# Reviewing an antibody Fv designed against Immunity protein 74

The starting design was an antibody Fv modelled against Immunity protein 74 from Bacteroidota, or possibly one domain of it. All structures and changes in binding described here came from computation, and none was measured.

Target: MKITGTRSYILVEFDYRTIKIAGELTTTPAFYAYINSIKNWEPPYENMEVTNKEIEEIIKKVTEYNNPAFPIYFE

Starting design: VH: EVQLQQSGAELVKPGASVKISCKASGYTYSAYEMNWVKQSRGKSLEWIGYITPDGDEINYNQRFKGKATLTVDKSSSTAYIQLNSLTSEDSAVYYCARTGFLAQLSMAYWGQGTSVTVSS VL: DIVMTQTTSSLSASLGDRVTISCRASQDISKLLNWYQQKPDGTVKLLLYYASYLNSGVPSRFSGSGSGTDYSLTISNLEPEDIATYYCQQGYSDPLTFGGGTKLEIK

Here is the predicted structure of the unmutated complex.
């Protein structure tokens, strides 16, 4: 699993799909990802919605991936 | 392997414009900010600004507003800086530099630099 | 703007020495401080981020420390490849700003 991003969002790669999750970078430092921004997969899979079960899996895997120098929290 | 390949050196006259390219390769197109940095001869590094891969967010150092314009071409993974109304003070090496990890705002990968010389 | 000051503009040292390069921020930057090496040919590499974390592939003889406004880079067991100019850079707020650089020369 690969996580990349900018100051205002992260991209989380799963197998063949990617999800863009909006958020806010802070100077603590941390990235606060907004759960309600998780909608559809990134192209070419944008016609697929991310299910509630998949959202729970994304949160779990991102949290397990967490880098102590750059923690990602979900809100 | 991540690489940032910049366009070649520019020799231009005062008042002209120049556009420098920075082609990213060695990774799947992904959300990393691209920064631009100026270095005049024998001097320190000056941050010009950043742009996101989709071009949705741009922020300029106030000192470069009106001088520099940042753009991207998402389909070719290429970032650009255009410098307008060139004077001798714009003569410098210009680097693109990709962010490595968000929280540190570090520039983990740098292009080779593009020399711009403004001569009369 | 956050002003980054490297008061030492150049250093001379011998192979095998330990050198320390200082960087001071005009305000607390919460360890959001990065270090770069620029070789004489213009090549720039990230050495350390978040004050003390080594970037991938950087030799362990490089280390960083500091907090608040005062930061330092230490190079142990100096090698010929370490001839370069070293810059600190704050990642706390825009505009991102660099120190003036410290040029390291080896006798």
């Amino acid at each position: 699993m690969k996580i990349t991003g900018t100051r205002s969002y992260i991209l989380v790669e799963f197998d063949y799909r990617t999800i863009k999750i909006a958020g806010e970078l802070t100077t603590t430092p941390a990235f606060y990802a907004y759960i309600n921004s998780i909608k559809n997969w990134e192209p070419p899979y944008e016609n697929m919605e991310v299910t509630n079960k998949e959202i729970e899996e994304i949160i779990k895997k991102v949290t397990e991936y967490n880098n102590p120098a750059f923690p990602i929290y979900f809100e | 392997e991540v690489q940032l390949q910049q366009s070649g050196a520019e020799l231009v006259k005062p008042g002209a414009s120049v556009k420098i390219s920075c082609k990213a390769s060695g990774y799947t197109y992904s959300a990393y900010e691209m920064n631009w940095v100026k270095q005049s001869r024998g001097k320190s590094l000056e941050w010009i600004g950043y742009i996101t891969p989709d071009g949705d967010e741009i922020n300029y150092n106030q000192r470069f507003k009106g001088k520099a314009t940042l753009t991207v071409d998402k389909s070719s993974s290429t970032a650009y800086i255009q410098l307008n109304s060139l004077t001798s003070e714009d003569s410098a090496v210009y680097y693109c530099a990709r962010t490595g990890f968000l929280a540190q705002l570090s520039m983990a990968y740098w292009g080779q630099g593009t020399s711009v010389t403004v001569s009369s | 703007d956050i002003v980054m000051t490297q008061t030492t503009s150049s250093l001379s040292a011998s192979l095998g020495d330990r050198v320390t390069i200082s960087c001071r921020a005009s305000q607390d930057i919460s360890k959001l401080l990065n270090w770069y090496q620029q070789k004489p040919d213009g090549t720039v590499k990230l050495l350390l981020y978040y004050a003390s974390y080594l970037n991938s592939g950087v030799p362990s003889r490089f280390s960083g420390s500091g907090s608040g406004t005062d930061y330092s880079l230490t190079i142990s067991n100096l090698e010929p490849e370490d001839i370069a100019t070293y810059y600190c850079q704050q990642g706390y707020s825009d505009p991102l700003t660099f120190g003036g650089g410290t040029k390291l020369e080896i006798k």

Residues are numbered sequentially along each chain, not by an antibody scheme, and binder residues are marked VH or VL.

The heavy chain sat along the target's N-terminal strands, where VH A31 formed a backbone hydrogen bond with target G5 and lay against Y9 and L11. Target R7 made salt bridges with VH E33 and VL D94 and was flanked by VH Y50 and VH L105. CDR-H3 reached target A69 and F70, while the light chain covered the loop carrying T27 and P29. Each mutant was built on the incumbent, the best design up to that point, and compared with it.

## 1. VH L102T and VL S30N

Predicted binding was improved by this pair. In CDR-H3, VH L102 had rested on target G5, T6 and F70, whereas threonine only grazed Y65, N67, A69 and F70. In CDR-L1, VL S30 had scarcely reached target T27, but the longer asparagine hydrogen-bonded to the backbone of T27 and T28. Those bonds were a plausible source of the gain, although neither substitution was tested alone. Both were carried forward.

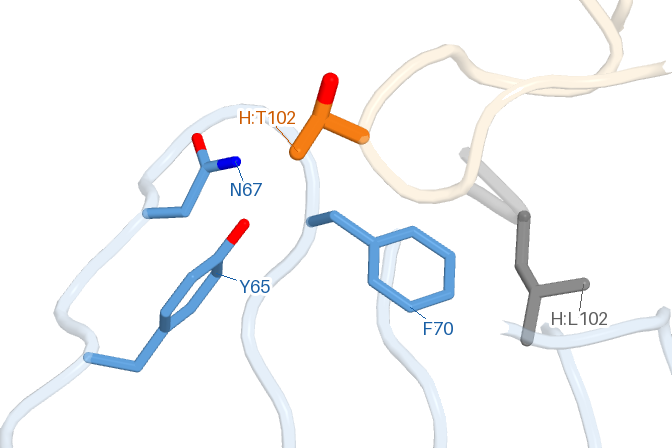
VH L102T near target Y65, N67 and F70, with the old binder overlaid on the new pose, the old side chain gray, the new one orange and target residues blue. Each close-up shows one of several predicted models, with close polar atoms joined by dashes; the text goes by what most predictions agree on, which may be fewer bonds.

## 2. VH A31F and VL L32Y

Introducing these two aromatics was predicted to be very harmful. VH A31 had fitted against target T4, G5, Y9 and L11, and VL L32 against T27 and P29. The mutant could not be placed on the target with confidence, so its contacts could not be read. Crowding at either site was possible, and the incumbent stayed.

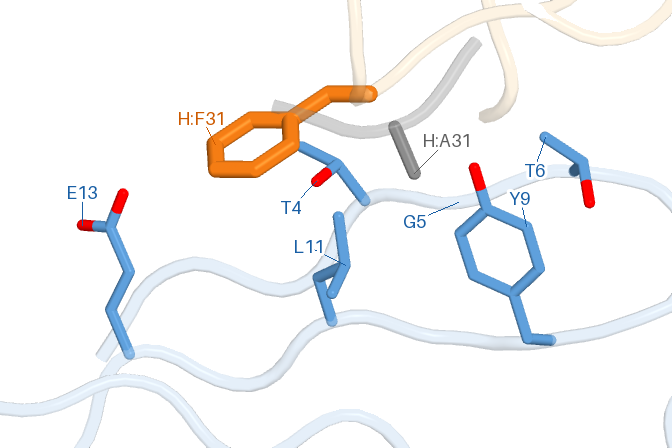
VH A31F with target T4, G5, Y9 and L11.

## 3. VH Q104W and VL Y53R

This mutant left predicted binding essentially unchanged. VH Q104 had hydrogen-bonded to the backbone of target A69 and touched F70, while tryptophan lay against L25 and A30 instead. In CDR-L2, arginine kept the tyrosine's contact with target A69. Elsewhere, VH D54 gained a salt bridge to target K20 and VL Y50 lost touch with A69. Gains and losses may have cancelled, and neither substitution was kept.

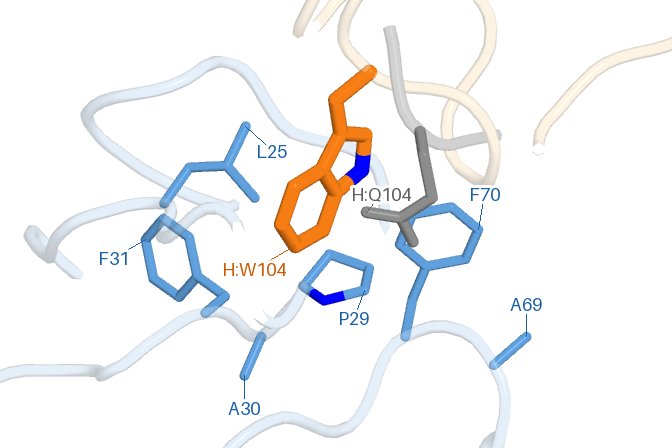
VH Q104W among target L25, A30, A69 and F70.

## 4. VH Y29F and VL Y92F

Removing two tyrosine hydroxyls was predicted to be harmless, though no help. VH Y29 had hydrogen-bonded to target E42 and lain against L11 and T18, whereas phenylalanine made no lasting contact. VL F92 still rested on target T27, suggesting that the ring sufficed there. The E42 bond appeared dispensable, and the incumbent was retained.

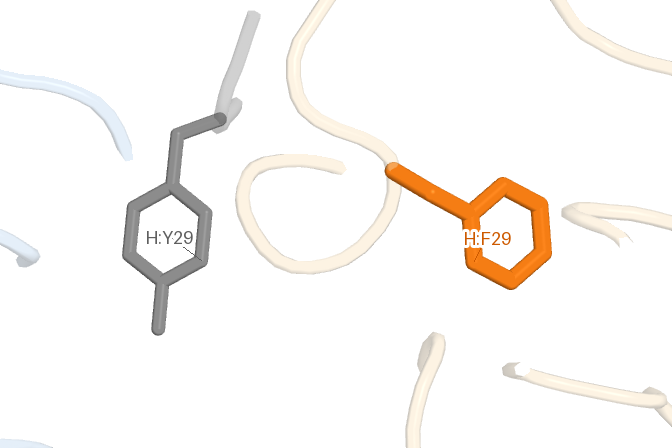
VH Y29F, with the old binder overlaid on the new pose and no target residue near enough to draw.

## 5. VH A31L

On its own, this CDR-H1 substitution reduced predicted binding. Leucine preserved the backbone bond to target G5 and touched T4 and L11, but lost alanine's backbone bond to T4 and its packing against G5 and Y9. Because main-chain pairing needs a close approach, the larger side chain probably kept the loop from seating fully. Alanine remained.

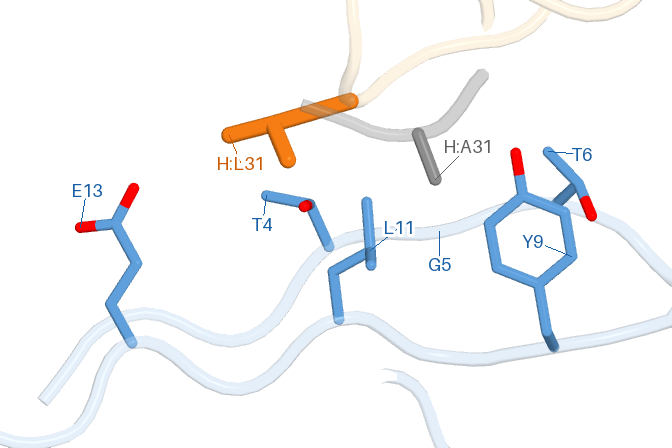
VH A31L beside target T4, G5, Y9 and L11.

## 6. VH P53N

Replacing this CDR-H2 proline boosted predicted binding. Proline had only brushed target Y9, and asparagine made no persistent contact. However, neighboring VH D54 gained a hydrogen bond to Y9, and VH Y27 came against target K2. The benefit therefore looked indirect, perhaps because a less constrained backbone let the loop settle. This mutant became the incumbent.

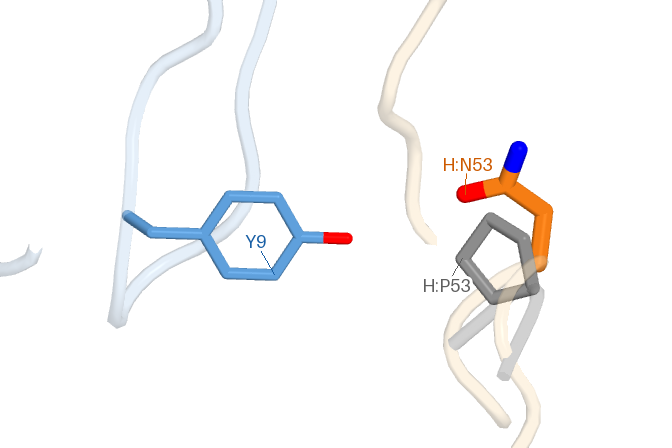
VH P53N near target Y9.

## 7. VH A31N and VH Y50D

Predicted binding was much weaker with these substitutions. VH N31 kept both backbone bonds and added a hydrogen bond to target Y9, with its packing shifting from G5 to T6. VH D50 replaced the tyrosine's packing on target R7 with a salt bridge, and VH Y29 lost contact with E42.

R7 already had acidic partners in the starting design, so another carboxylate may have crowded like charges while removing aromatic cover. Either substitution could have been responsible, and both were dropped.

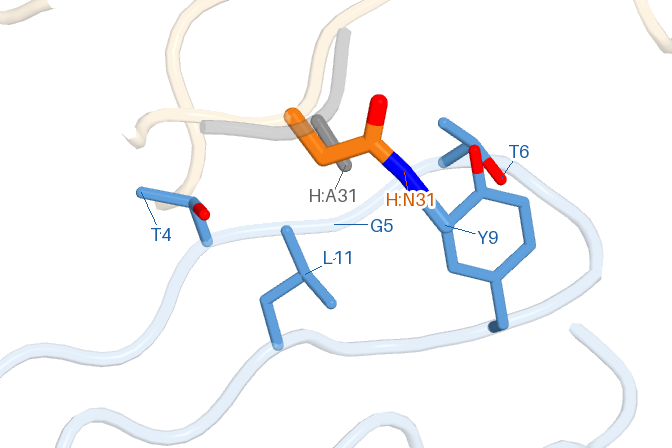
VH A31N with target T4, G5, T6, Y9 and L11.

## 8. VL L32Y

Tested alone, this CDR-L1 substitution sharply diminished predicted binding. Tyrosine touched target T27 and P29 just as leucine had, but VL N30 lost its bond to the T28 backbone. Farther away, VH Y29 left target E42 and VH D54 gained a salt bridge to K20. The ring may have disturbed the fit of the loop, though the contacts hardly explained so large a drop. This substitution could have accounted for much of the loss in mutant 2, and leucine stayed.

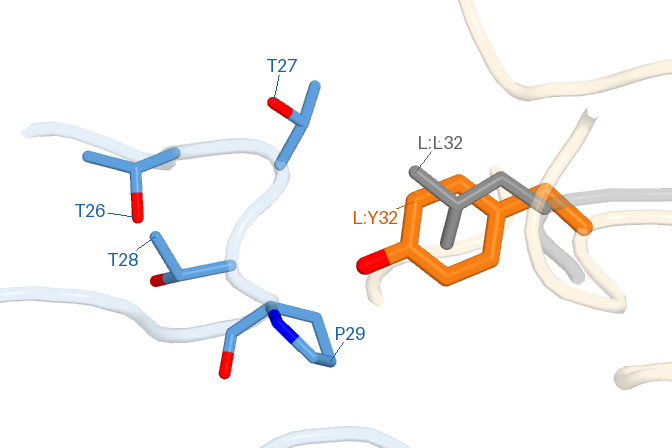
VL L32Y against target T26, T27, T28 and P29.

## 9. VH T52N and VL N30Q

This pair proved inferior in predicted binding. VH T52 had packed against target T6, while asparagine only skimmed T6 and Y9. VL Q30 held the backbone bond to target T27 but lost the one to T28, suggesting that its amide reached too far to serve both. VL Y49 gained contact with target A69. The loss could not be assigned to one substitution, and neither was adopted.

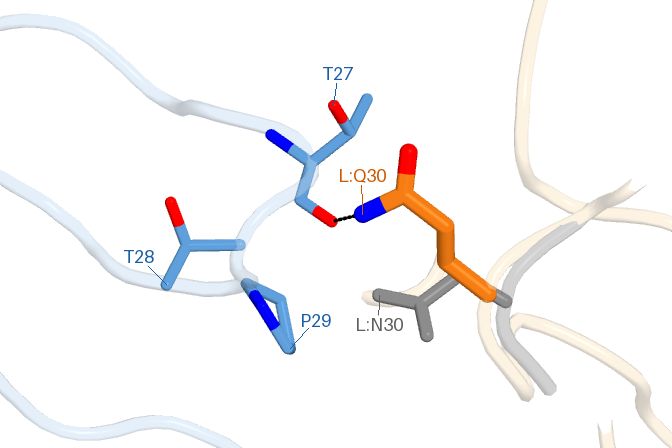
VL N30Q beside target T27, T28 and P29.

## 10. VH Q104M

Methionine here made no appreciable difference to predicted binding. It gave up glutamine's hydrogen bond to the target A69 backbone and lay against L25 and F70, while VL Y49 picked up contact with A69. As with tryptophan in mutant 3, nonpolar packing seemed an even trade for the polar bond. Glutamine was retained.

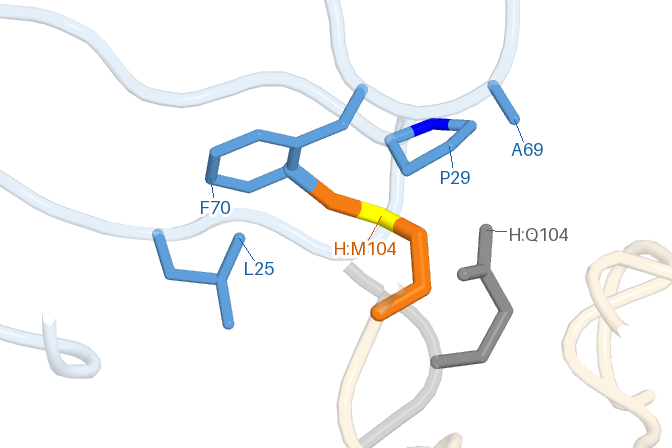
VH Q104M among target L25, P29, A69 and F70.

## 11. VH S30L and VL N30S

Together, these substitutions weakened predicted binding. VH S30 had sat against target T4, but leucine made only glancing contact with K2, T4 and L11, and VH Y29 lost touch with E42. Returning VL position 30 to serine removed both backbone bonds to target T27 and T28. This agreed with mutants 1 and 9 in favoring asparagine, although the leucine may have contributed. The incumbent stood.

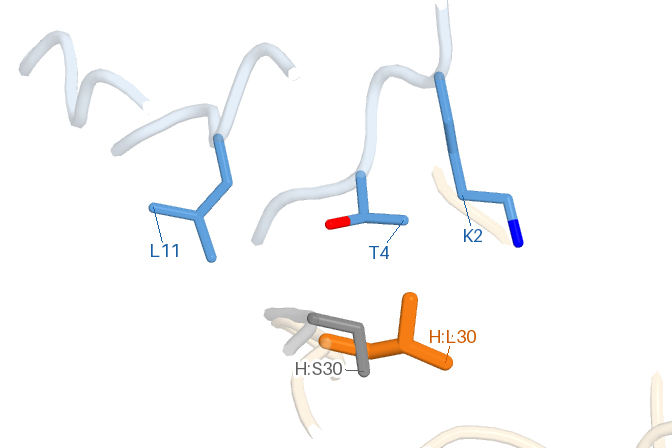
VH S30L near target K2, T4 and L11.

## 12. VH A31V and VH F101M

The model predicted this combination to be harmful. Valine preserved alanine's backbone bonds and packing. In CDR-H3, VH F101 had nestled among target I3, T4, G5, I10, F70 and I72, and methionine no longer reached I10 or I72. A flexible chain probably filled this hydrophobic patch less well than a ring, though valine could not be cleared.

VH D54 and D56 gained salt bridges to target K20, and VH A103 a backbone bond to A69. Meanwhile, VL Y50 and Y53 lost A69, and VH Y29 lost E42. Both substitutions were discarded.

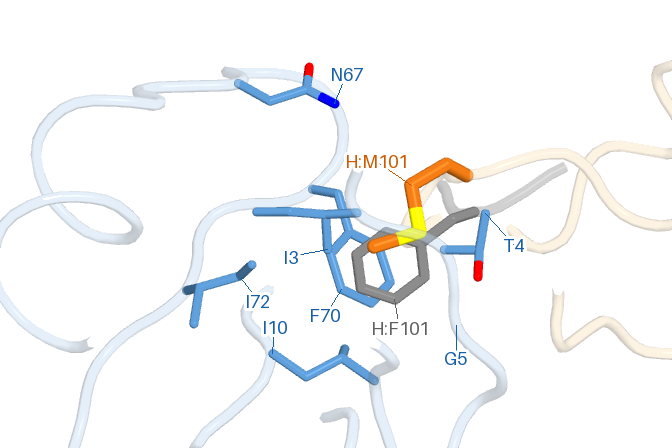
VH F101M among target I3, I10, F70 and I72.

## 13. VH Y50E and VL L32W

Predicted binding was reduced in this mutant. VH E50 exchanged the tyrosine's packing on target R7 for a salt bridge. VL W32 kept leucine's contacts with target T27 and P29, reached L25 and hydrogen-bonded to the T27 backbone, while VH L105 gained contact with T6.

As in mutant 7, an extra acid beside R7 accompanied a loss. The drop was smaller than with VL L32Y, so bulk alone seemed a poor explanation at VL position 32. Neither substitution was kept.

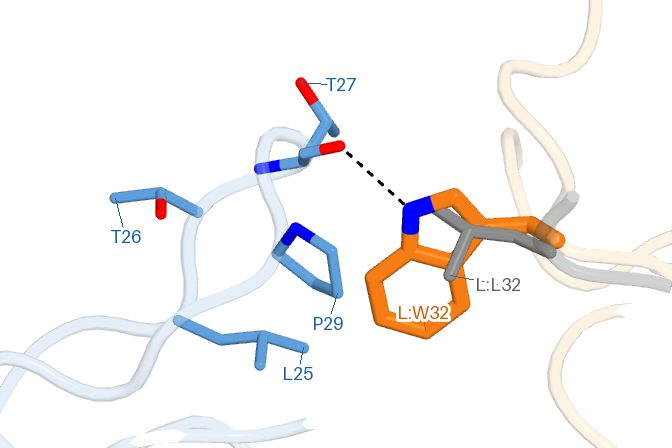
VL L32W against target L25, T27 and P29.

## 14. VH T52S and VH G100S

With these two serines, predicted binding was stronger. VH S52 touched target T6 more lightly than threonine had, and CDR-H3 position 100 made no consistent contact before or after. Yet VH E57 gained a hydrogen bond to T6, and VH L105 packed against it. Removing a methyl group may have made room around T6, or replacing glycine may have steadied CDR-H3. Both substitutions were carried forward.

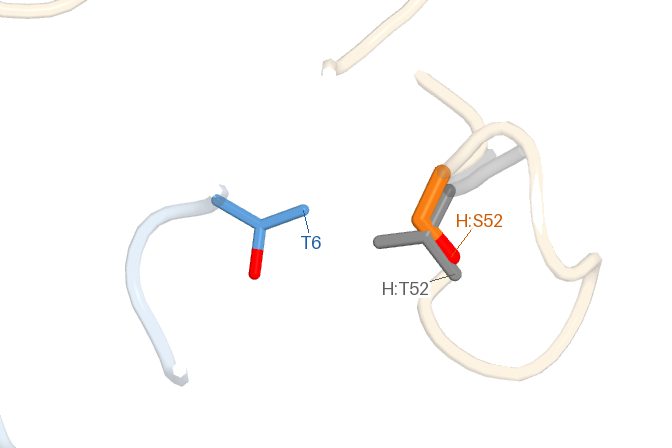
VH T52S beside target T6.

## 15. VL Y53N

Predicted binding stayed about the same with this CDR-L2 substitution. Tyrosine had rested on target A69, whereas asparagine merely brushed N67 and A69, and VH T102 lost a backbone hydrogen bond to N67. This edge of the interface seemed tolerant, and the incumbent was unchanged.

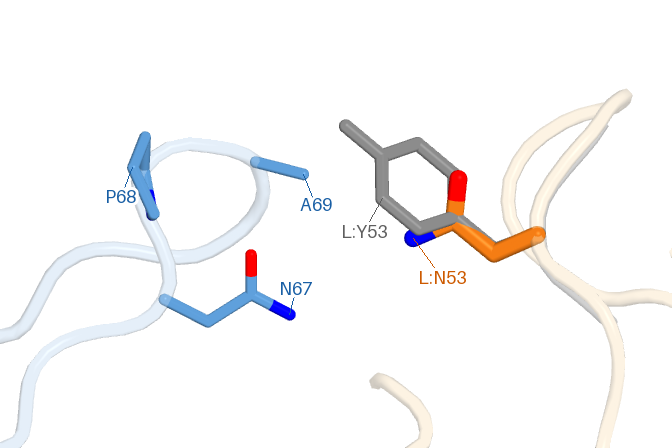
VL Y53N near target N67, P68 and A69.

## The resulting design

The best design overall was mutant 14, which carried VH T52S, P53N, G100S and L102T together with VL S30N. Its predicted binding was far stronger than the starting design's, and its interface was modelled with confidence.

Final design: VH: EVQLQQSGAELVKPGASVKISCKASGYTYSAYEMNWVKQSRGKSLEWIGYISNDGDEINYNQRFKGKATLTVDKSSSTAYIQLNSLTSEDSAVYYCARTSFTAQLSMAYWGQGTSVTVSS VL: DIVMTQTTSSLSASLGDRVTISCRASQDINKLLNWYQQKPDGTVKLLLYYASYLNSGVPSRFSGSGSGTDYSLTISNLEPEDIATYYCQQGYSDPLTFGGGTKLEIK

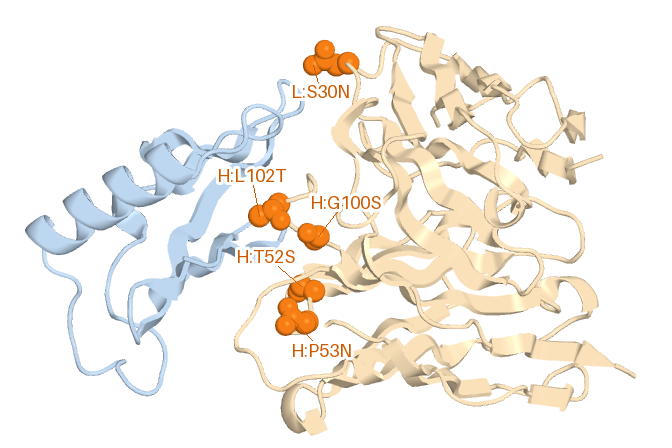
The whole final complex, with the target pale blue, the binder pale orange and side chains that differ from the start shown as orange spheres.

## What the predictions favored

On the target's N-terminal strands, the predictions favored a small residue at VH 31, where alanine allowed backbone bonds to T4 and G5. They also favored the aromatic VH F101 in the patch lined by target I3, I10, F70 and I72. Target R7 was best served by the acids VH E33 and VL D94, with packing from VH Y50 and L105. At the target's T27–P29 loop, asparagine at VL 30 supplied backbone bonds and leucine at VL 32 supplied compact cover.

In CDR-H2, the favored combination was VH S52 and N53, with VH D54 bonding to target Y9 and VH E57 to T6 and S8. VH 104 and VL 53 accepted varied side chains, and VH 29 and VL 92 did not appear to need their hydroxyls.

The clearest things to avoid were tyrosine at VL 32 and leucine at VH 31. Evidence from paired substitutions also argued against an acid at VH 50, methionine at VH 101 and a longer or shorter side chain at VL 30. New salt bridges to target R7 or K20 never coincided with improved predicted binding.